# Mutating a nanobody against a bacterial PLD phosphodiesterase domain-containing protein

Target sequence: MVIDDRLGFVESLNWEPRDLTQTRDYAIVTTKGHEVAEMVACFDADWEHGGFEPAPHSPLIWCPNNGRQRIAAFIDAAEKTLWLQNERYQDQVIIERLVRAVLRGVKLHILAKPPHTLKPDKLIEGVGGLRILQDVGAKVHTMKHLKLHAKMMIADSAHAIVGSINLAPGSFDARRELAIETDDPEAVRRLEATAMHDWSTSHHLDLSDAALIADLKKRKGLSADQLVLYEDSEHWGYHHDSTHNGHHASRHAGHHGGKSAAK

Starting nanobody sequence: QVQLQESGGGLVQPGGSLRLSCAASGFTFSNSWMYWVRQAPEKGLEWVSTISSSGGRSYYADSVKGRFTVSRDNAKNTLYLQMNSLKPEDAAQYYCAKTDLINPNSWKEYRGQGTQVTVSS

Computed backbone of the complex, before any changes:
Amino acid sequence: MVIDDRLGFVESLNWEPRDLTQTRDYAIVTTKGHEVAEMVACFDADWEHGGFEPAPHSPLIWCPNNGRQRIAAFIDAAEKTLWLQNERYQDQVIIERLVRAVLRGVKLHILAKPPHTLKPDKLIEGVGGLRILQDVGAKVHTMKHLKLHAKMMIADSAHAIVGSINLAPGSFDARRELAIETDDPEAVRRLEATAMHDWSTSHHLDLSDAALIADLKKRKGLSADQLVLYEDSEHWGYHHDSTHNGHHASRHAGHHGGKSAAK
Amino acid sequence: QVQLQESGGGLVQPGGSLRLSCAASGFTFSNSWMYWVRQAPEKGLEWVSTISSSGGRSYYADSVKGRFTVSRDNAKNTLYLQMNSLKPEDAAQYYCAKTDLINPNSWKEYRGQGTQVTVSS
């Protein structure tokens, strides 16, 4: 968003009537003339149906022009820590680079949306990348107090990206998205303080098959008969957490007619 | 008034090394992302490297990755390019530039006069 050719906003906000206290979002404001001019040039090119070519390797990151490559490079350069908040972790290139970061010793902290908050057509697609990251040693948590809508990352307590880019092919390849890369100490310090606070009030995201099946039963109203194949084929079913109950135990009590995920 | 002065070019054999410097004044150097670009005879400008304001992030063209290292000293307002394993195709006029560049036509106000690198046996 650009105001009077003087102010540029790079943000994850939807600008909806919803209270900002209900979602986690971030914004960076710039008054740097070349960044604002680049935003205006993109708007004018898109308005006139012309091609937009971003300035080479500026702090601005544009989808579909260079977003995947720029974010991959940001991850590759991380040496010690990575803090991520994003709704989607679905892009194969980004997942592979995050795995490489963990394997070289980077401490990776991910805030993600729990599976039951995704649209049905995105539920399975969104889980695979997060499972792989958990398996290699990333810490994957979910928020309870706010809905996660942020698209941000912080590397080594010193470098950040903030914007509208989900880590998914749709954002990278199909839509106009914008982010800004910054190492301004005050901006990074404020972003990291918020990320660490959110982390301190978050909890581990259980991505096991048992937890996923429980979420599916709860959300879809599936009966035990409809899920027999999943439960009967599991060797790991006997390792199911004994504290698990409710939806597993209520597999018949909610025989309600299976509702299709119409939306 | 933005001023950028490149130095450190010269003649070197293939496989040799050079270290370029860029002295900056007239702007807040520590707030600017800085660029190295180069121009061979009869060719357009080619992006070589970018470094973030703090120096904590560096990006390179594929043709120079692993051979060139960009750095900066914000206390001395100076940008550097360490060039190792030089090849004949690296021969060019090298310029430093500020991140204020929006397109090739506007960057002339924000680059120096350049320094020549020649690579020959």

The site combined a target loop (Pro56 to Pro59), an acidic pair (Glu181 and Asp183), a helical surface (Ala73 to Ala77) beside His159, and a patch around His34. The nanobody met the loop with CDR1 and nearby residues, the acids and helix mainly with CDR2, and His34 with CDR3.

All structures and effects on binding were computed, so they are plausible estimates rather than measurements. Each trial was built on and compared with the best design so far, called the reference. Mutations are always in the nanobody, and numbering is sequential along each chain, with no antibody scheme.

## Trial 1: Tyr59Leu + Ile102Ala

Tyr59 in CDR2 lay against target Ala73 and Glu181, hydrogen bonding to the latter, while Ile102 in CDR3 touched target His34 and Ala37. Predicted binding was weaker, and the starting design remained the reference. No reliable pose emerged, but losing either the hydroxyl or the nonpolar bulk could have mattered.

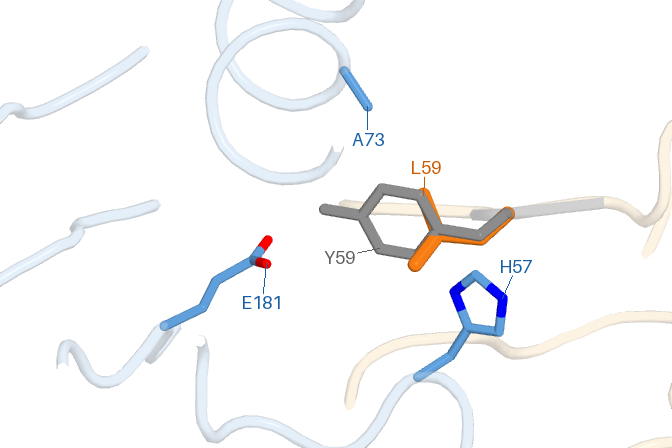
Tyr59Leu overlaid on the reference pose, with the old side chain gray, the new one orange, and target His57, Ala73 and Glu181 blue. In every panel, a dashed line is a polar contact in that particular model; the text follows the consensus of the predictions, so the two can differ.

## Trial 2: Gly56Lys + Tyr59Thr

Gly56 in CDR2 only grazed target His159 and Asp183, whereas Tyr59 engaged target Ala73 and Glu181. This pair underperformed in silico and was dropped. Its placement was uncertain; threonine may have been too short to replace tyrosine, or the loop may have needed glycine's flexibility.

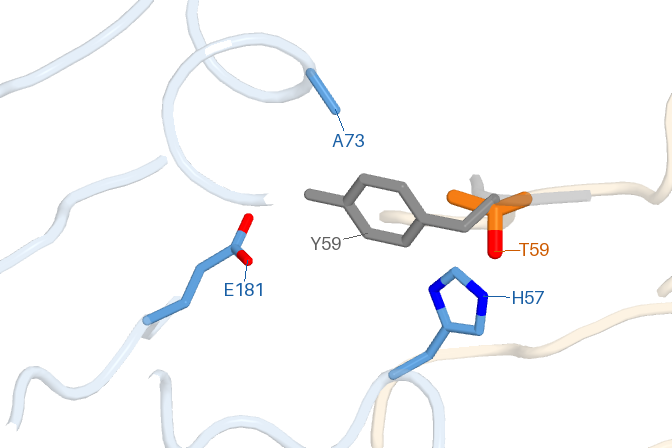
Tyr59Thr beside target His57, Ala73 and Glu181.

## Trial 3: Ser52Tyr

Ser52 in CDR2 made a hydrogen bond to target Asp183. The mutation was predicted to be beneficial, and the variant became the reference.

In a shifted pose, Tyr52 rested on both target acids and hydrogen bonded to Glu181. Nanobody Trp33 and Ser53 gained hydrogen bonds to Asp183, while Ser54 lost its packing there and Tyr59 its bond to Glu181. Tyrosine probably helped by adding a broad ring while still offering a donor to a carboxylate.

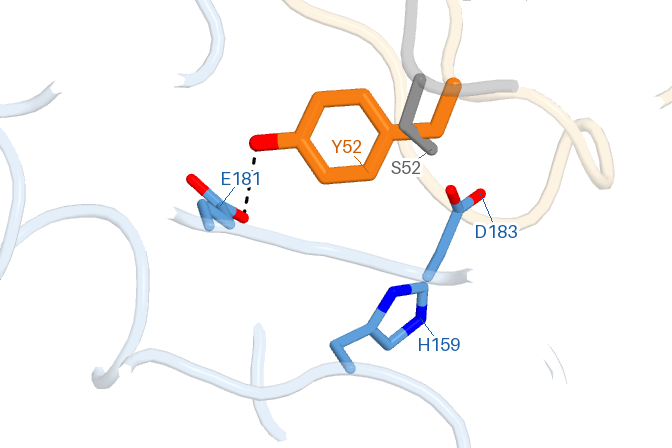
Ser52Tyr with target His159, Glu181 and Asp183.

## Trial 4: Asn31Trp + Arg57Tyr

Asn31 in CDR1 now scarcely reached target Lys32. Arg57 in CDR2 lay across target Phe74, Ala77 and His159 and hydrogen bonded to the Phe74 backbone. The calculation strongly disfavored the pair, and the reference stood. Without a dependable pose, the loss of arginine's bond and the added bulk at 31 both remained possible causes.

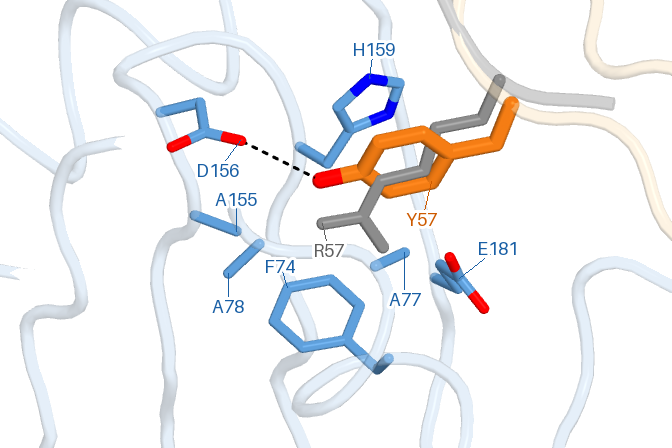
Arg57Tyr near target Phe74, Ala77, Asp156 and His159.

## Trial 5: Tyr52Arg + Arg57Met

Tyr52 covered the target's acidic pair, and Arg57 held the backbone of target Phe74. The variant came out far behind in the prediction and was set aside, its pose unresolved. Arginine might seem suited to the acids, but any benefit apparently failed to offset losing the ring at 52 and the donor at 57.

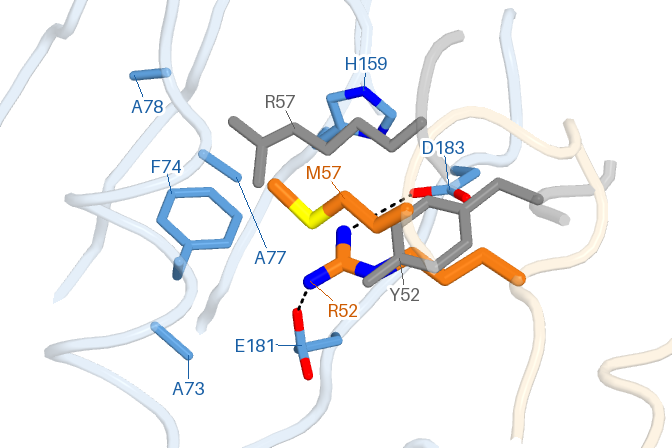
Tyr52Arg + Arg57Met among target Phe74, Ala77, His159, Glu181 and Asp183.

## Trial 6: Arg57Met + Asp100Gln

Arg57 bonded to the target helix, while Asp100 in CDR3 leaned on target Ser58. Predicted binding was much weaker, so neither mutation was kept. The new contacts were uncertain. Methionine preserves a long, flexible chain but lacks arginine's charge and donors, a plausible cost that could not be separated from the change at 100.

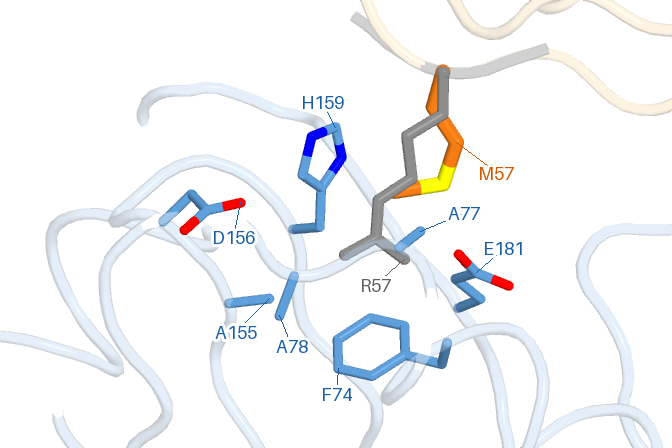
Arg57Met overlaid on the reference pose, near target Phe74, Ala77 and His159.

## Trial 7: Trp33Tyr + Arg57Asp

Trp33 in CDR1 spanned target Ser58, Pro59 and Glu181 and hydrogen bonded to Asp183; Arg57 met target Phe74, Ala77 and His159. The pair was predicted to be strongly deleterious and was discarded. No trustworthy pose was obtained. The smaller ring may have bridged less well, and aspartate may have been repelled by nearby target Asp156 and Glu181.

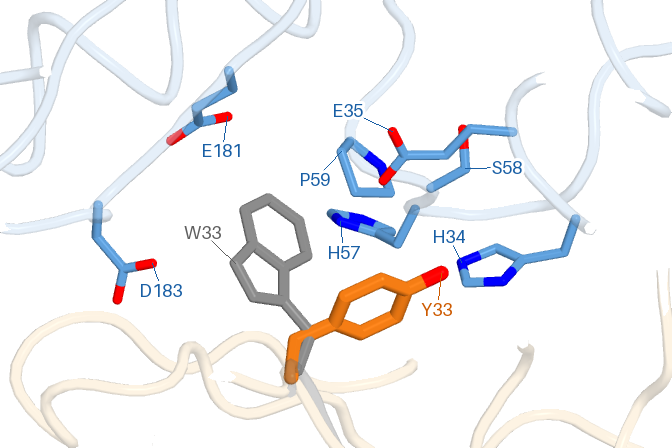
Trp33Tyr overlaid on the reference pose, with target Ser58, Pro59, Glu181 and Asp183.

## Trial 8: Asn31Tyr + Lys98Thr

Both residues were peripheral: Asn31 brushed target Lys32, and Lys98 in CDR3 brushed target His34. The variant came out behind in the prediction and was not retained. It could not be placed reliably, and such faint original contacts did not explain the result.

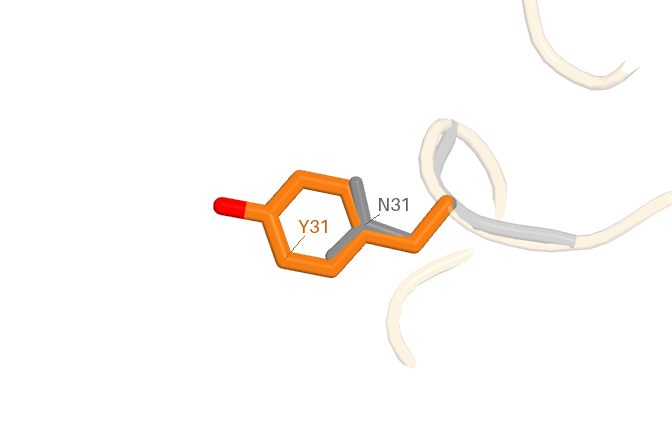
Asn31Tyr overlaid on the reference pose, with no target residue close enough to draw.

## Trial 9: Tyr52Trp + Leu101His

Tyr52 hydrogen bonded to target Glu181, whereas Leu101 in CDR3 had no consistent target partner. This pair underperformed greatly in silico, leaving the reference unchanged. The pose was unclear. Tryptophan is larger and holds its donor elsewhere, so it may have fitted the acids poorly, though histidine could also have disturbed CDR3.

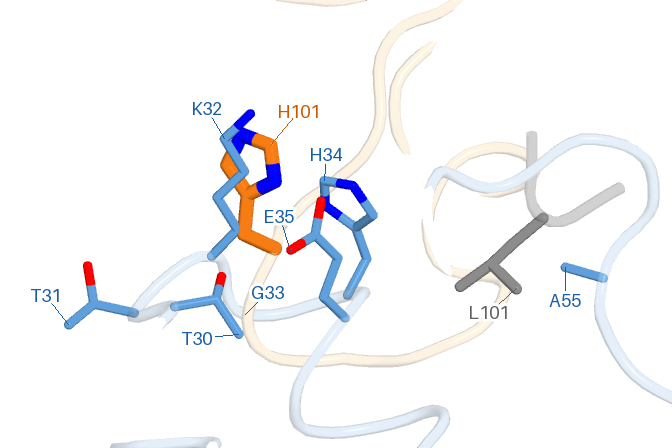
Leu101His overlaid on the reference pose, near target Lys32, His34 and Glu35.

## Trial 10: Asp100Glu

Asp100 sat against target Ser58. Lengthening it by one methylene was strongly disfavored by the calculation, and aspartate stayed. There was no convincing pose to inspect, but since the charge was unchanged, side-chain length or an effect on CDR3 shape was the likely cause.

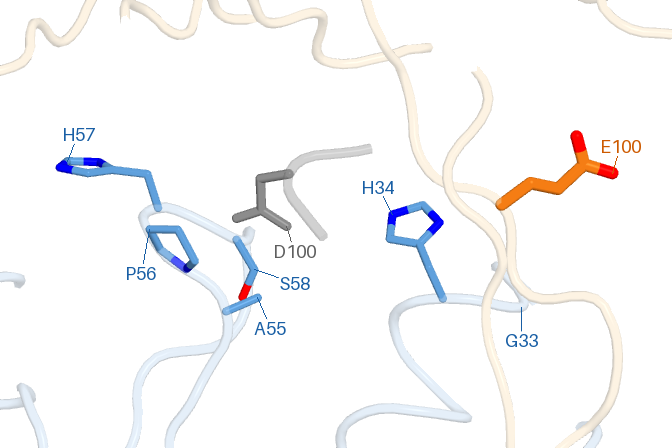
Asp100Glu overlaid on the reference pose, with target His34, Pro56 and Ser58.

## Trial 11: Thr99Val + Asn105Ser

In CDR3, Thr99 made only glancing contact with target His34, and Asn105 had no lasting contact. Predicted binding was much stronger, and both mutations joined Ser52Tyr in the new reference.

Val99 nestled against target Ser58 and Pro59, while Ser105 remained unengaged. The pose shifted: nanobody Tyr35 and Thr50 gained hydrogen bonds to the backbones of target Pro56 and His57, respectively. Tyr52 gained one to His57 and stopped packing against Asp183. Valine replaces threonine's hydroxyl with a methyl, which plausibly suited the proline surface, although neither mutation was tested alone.

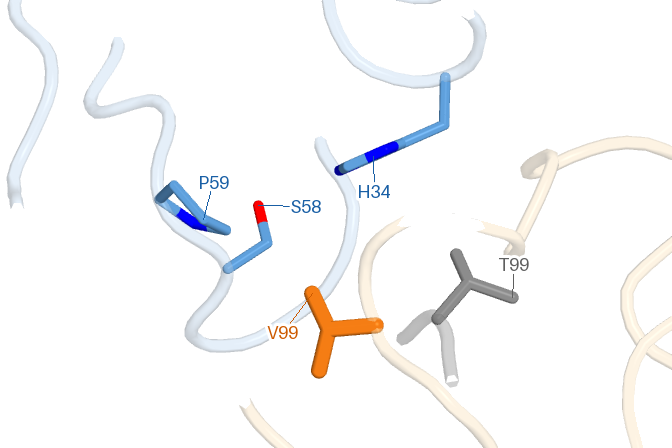
Thr99Val beside target His34, Ser58 and Pro59.

## Trial 12: Thr50Ser + Tyr52Ile

Thr50 in CDR2 bonded to the backbone of target His57, and Tyr52 both packed against and hydrogen bonded to His57 and Glu181. The pair fell far behind in the prediction and was dropped. Its contacts could not be assigned, but isoleucine's side chain cannot form tyrosine's hydrogen bonds, which probably contributed.

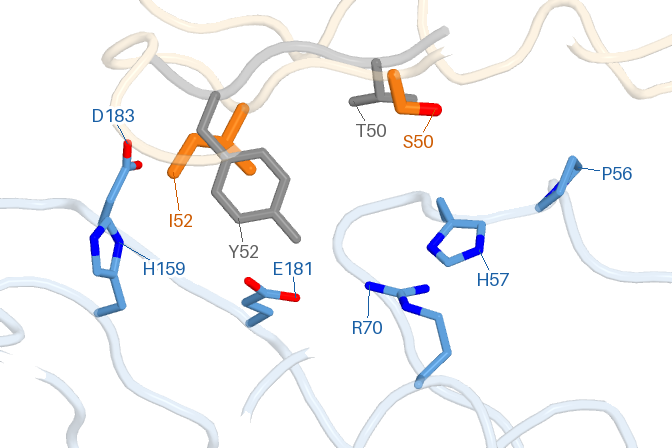
Thr50Ser + Tyr52Ile with target Pro56, His57, Glu181 and Asp183.

## Trial 13: Thr50Ser + Ser54Met

Thr50 held the target His57 backbone, while Ser54 in CDR2 lay just within reach of target Asp183. The combination was predicted to be highly deleterious and was not carried forward.

Ser50 bonded to the target Pro56 backbone instead. Met54 touched target Asp183 and Pro185 and bonded to Asp183 through its own backbone. Nanobody Trp33 gained packing against target His57, but Tyr52 lost its hold there, and Tyr59 lost a bond to the target Ala73 backbone. The added contacts apparently did not repay those losses.

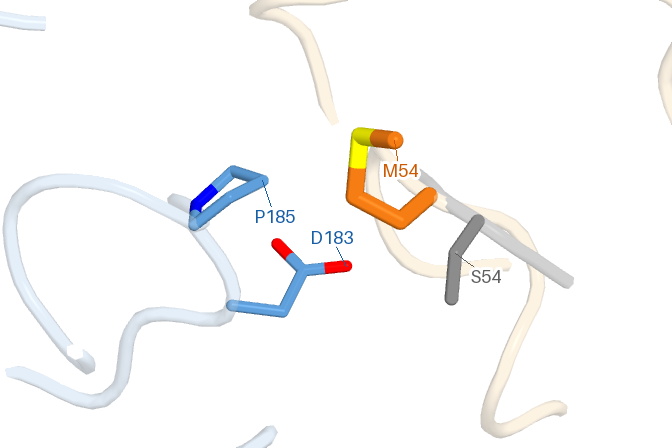
Ser54Met next to target Asp183 and Pro185.

## Trial 14: Tyr52Thr

Tyr52 linked target His57 and Glu181. With threonine, predicted binding was far weaker, so tyrosine remained.

Thr52 bonded to target Asp183 in a shifted pose. Nanobody Ser54 and Tyr59 gained bonds to the acids, but Trp33 and Ser53 lost side-chain bonds to Asp183, and Thr50 lost its bond to the His57 backbone. A hydroxyl on a short side chain seemingly could not span the same gap.

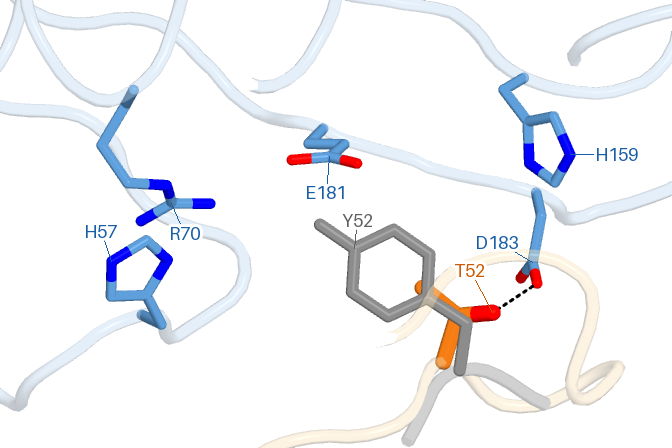
Tyr52Thr among target His57, Glu181 and Asp183.

## Trial 15: Arg57Tyr

Arg57 covered target Phe74, Ala77 and His159 and bonded to the Phe74 backbone. The single mutation underperformed by a wide margin in silico and was rejected.

Tyr57 still touched Ala77 and His159 but lost Phe74. The pose moved, and nanobody Tyr59 let go of target Ala73. Packing alone thus appeared insufficient; arginine's reach, its donors and perhaps its charge suited this surface better.

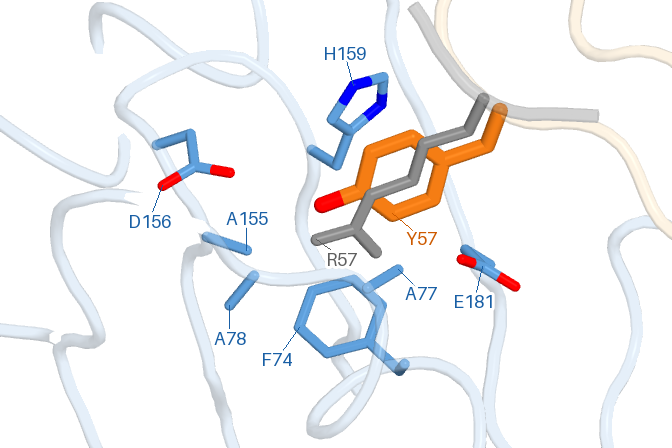
Arg57Tyr with target Phe74, Ala77, Asp156 and His159.

## Trial 16: Tyr52Ser

This mutation restored the starting serine where Tyr52 contacted target His57 and Glu181. The calculation heavily disfavored it, and the reference held.

Ser52 bonded to target Asp183, as did Ser54, and the pose shifted. Trp33 and the Ser53 backbone lost their bonds to that acid, while Arg57 exchanged its bond to target Phe74 for one to His159. As with threonine, this suggested that tyrosine also helped position its neighbors.

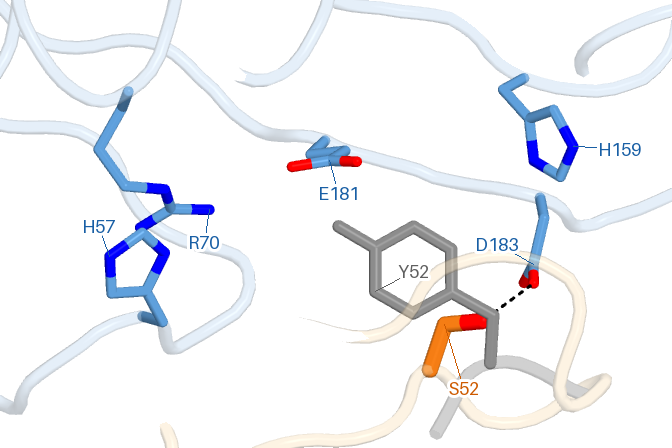
Tyr52Ser near target His57, His159, Glu181 and Asp183.

## Trial 17: Trp107Val

Trp107 in CDR3 rested on target Pro56. Valine came out far behind in the prediction and was not adopted. No clear pose resulted, but aromatic faces pair well with proline rings, and valine was probably too small to supply that surface.

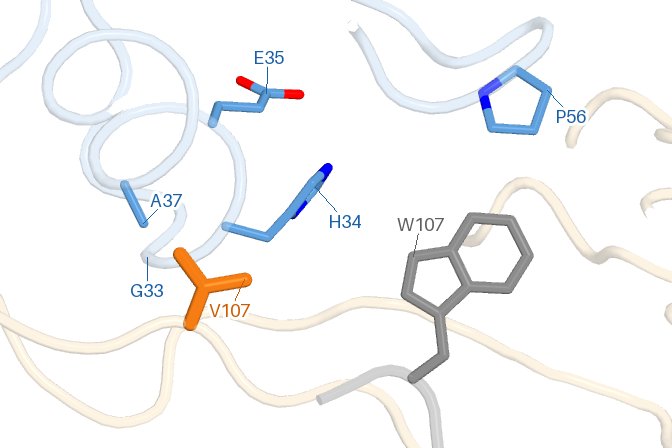
Trp107Val overlaid on the reference pose, with target His34, Ala37 and Pro56.

## The final design: Ser52Tyr + Thr99Val + Asn105Ser

The trial 11 variant was the best overall. It far outperformed the starting design in silico, although its interface was modelled with only moderate confidence.

Final sequence: QVQLQESGGGLVQPGGSLRLSCAASGFTFSNSWMYWVRQAPEKGLEWVSTIYSSGGRSYYADSVKGRFTVSRDNAKNTLYLQMNSLKPEDAAQYYCAKVDLINPSSWKEYRGQGTQVTVSS

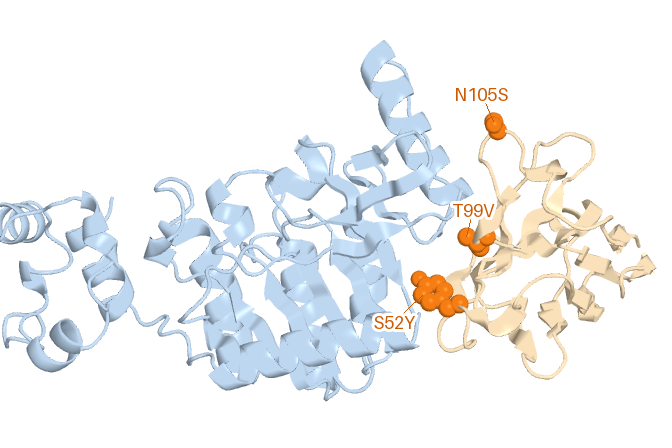
The whole final complex, with the target pale blue, the nanobody pale orange, and the side chains of Tyr52, Val99 and Ser105 as orange spheres.

## What this target wants from a binder

The predictions favored side chains that combine packing with hydrogen bond donation in CDR2: tyrosine at 52 to bridge target His57 and Glu181, and arginine at 57 to reach the target Phe74 backbone. In CDR3 they favored tryptophan at 107 against target Pro56, and aspartate over glutamate at 100. Single mutations supported each preference, although Asp100 ended up against target His34 and near the like charge of Glu35, so it may not be ideal.

Evidence elsewhere came from paired mutations or contacts alone. It pointed to a small nonpolar valine at 99 and a broad tryptophan at 33 over target Ser58 and Pro59, and to tyrosine at 59 beside target Ala73. Nanobody Tyr35, Trp47 and Thr50 held the target loop, while Ser53 bonded to target Asp183.

The calculations argued against shortening 52 or 107, replacing Arg57, or assuming that a conservative exchange is harmless. Variants that added bulk at the rim also fell behind, though always with a second mutation. The favored design held the target's loop, acidic pair and helix at the same time.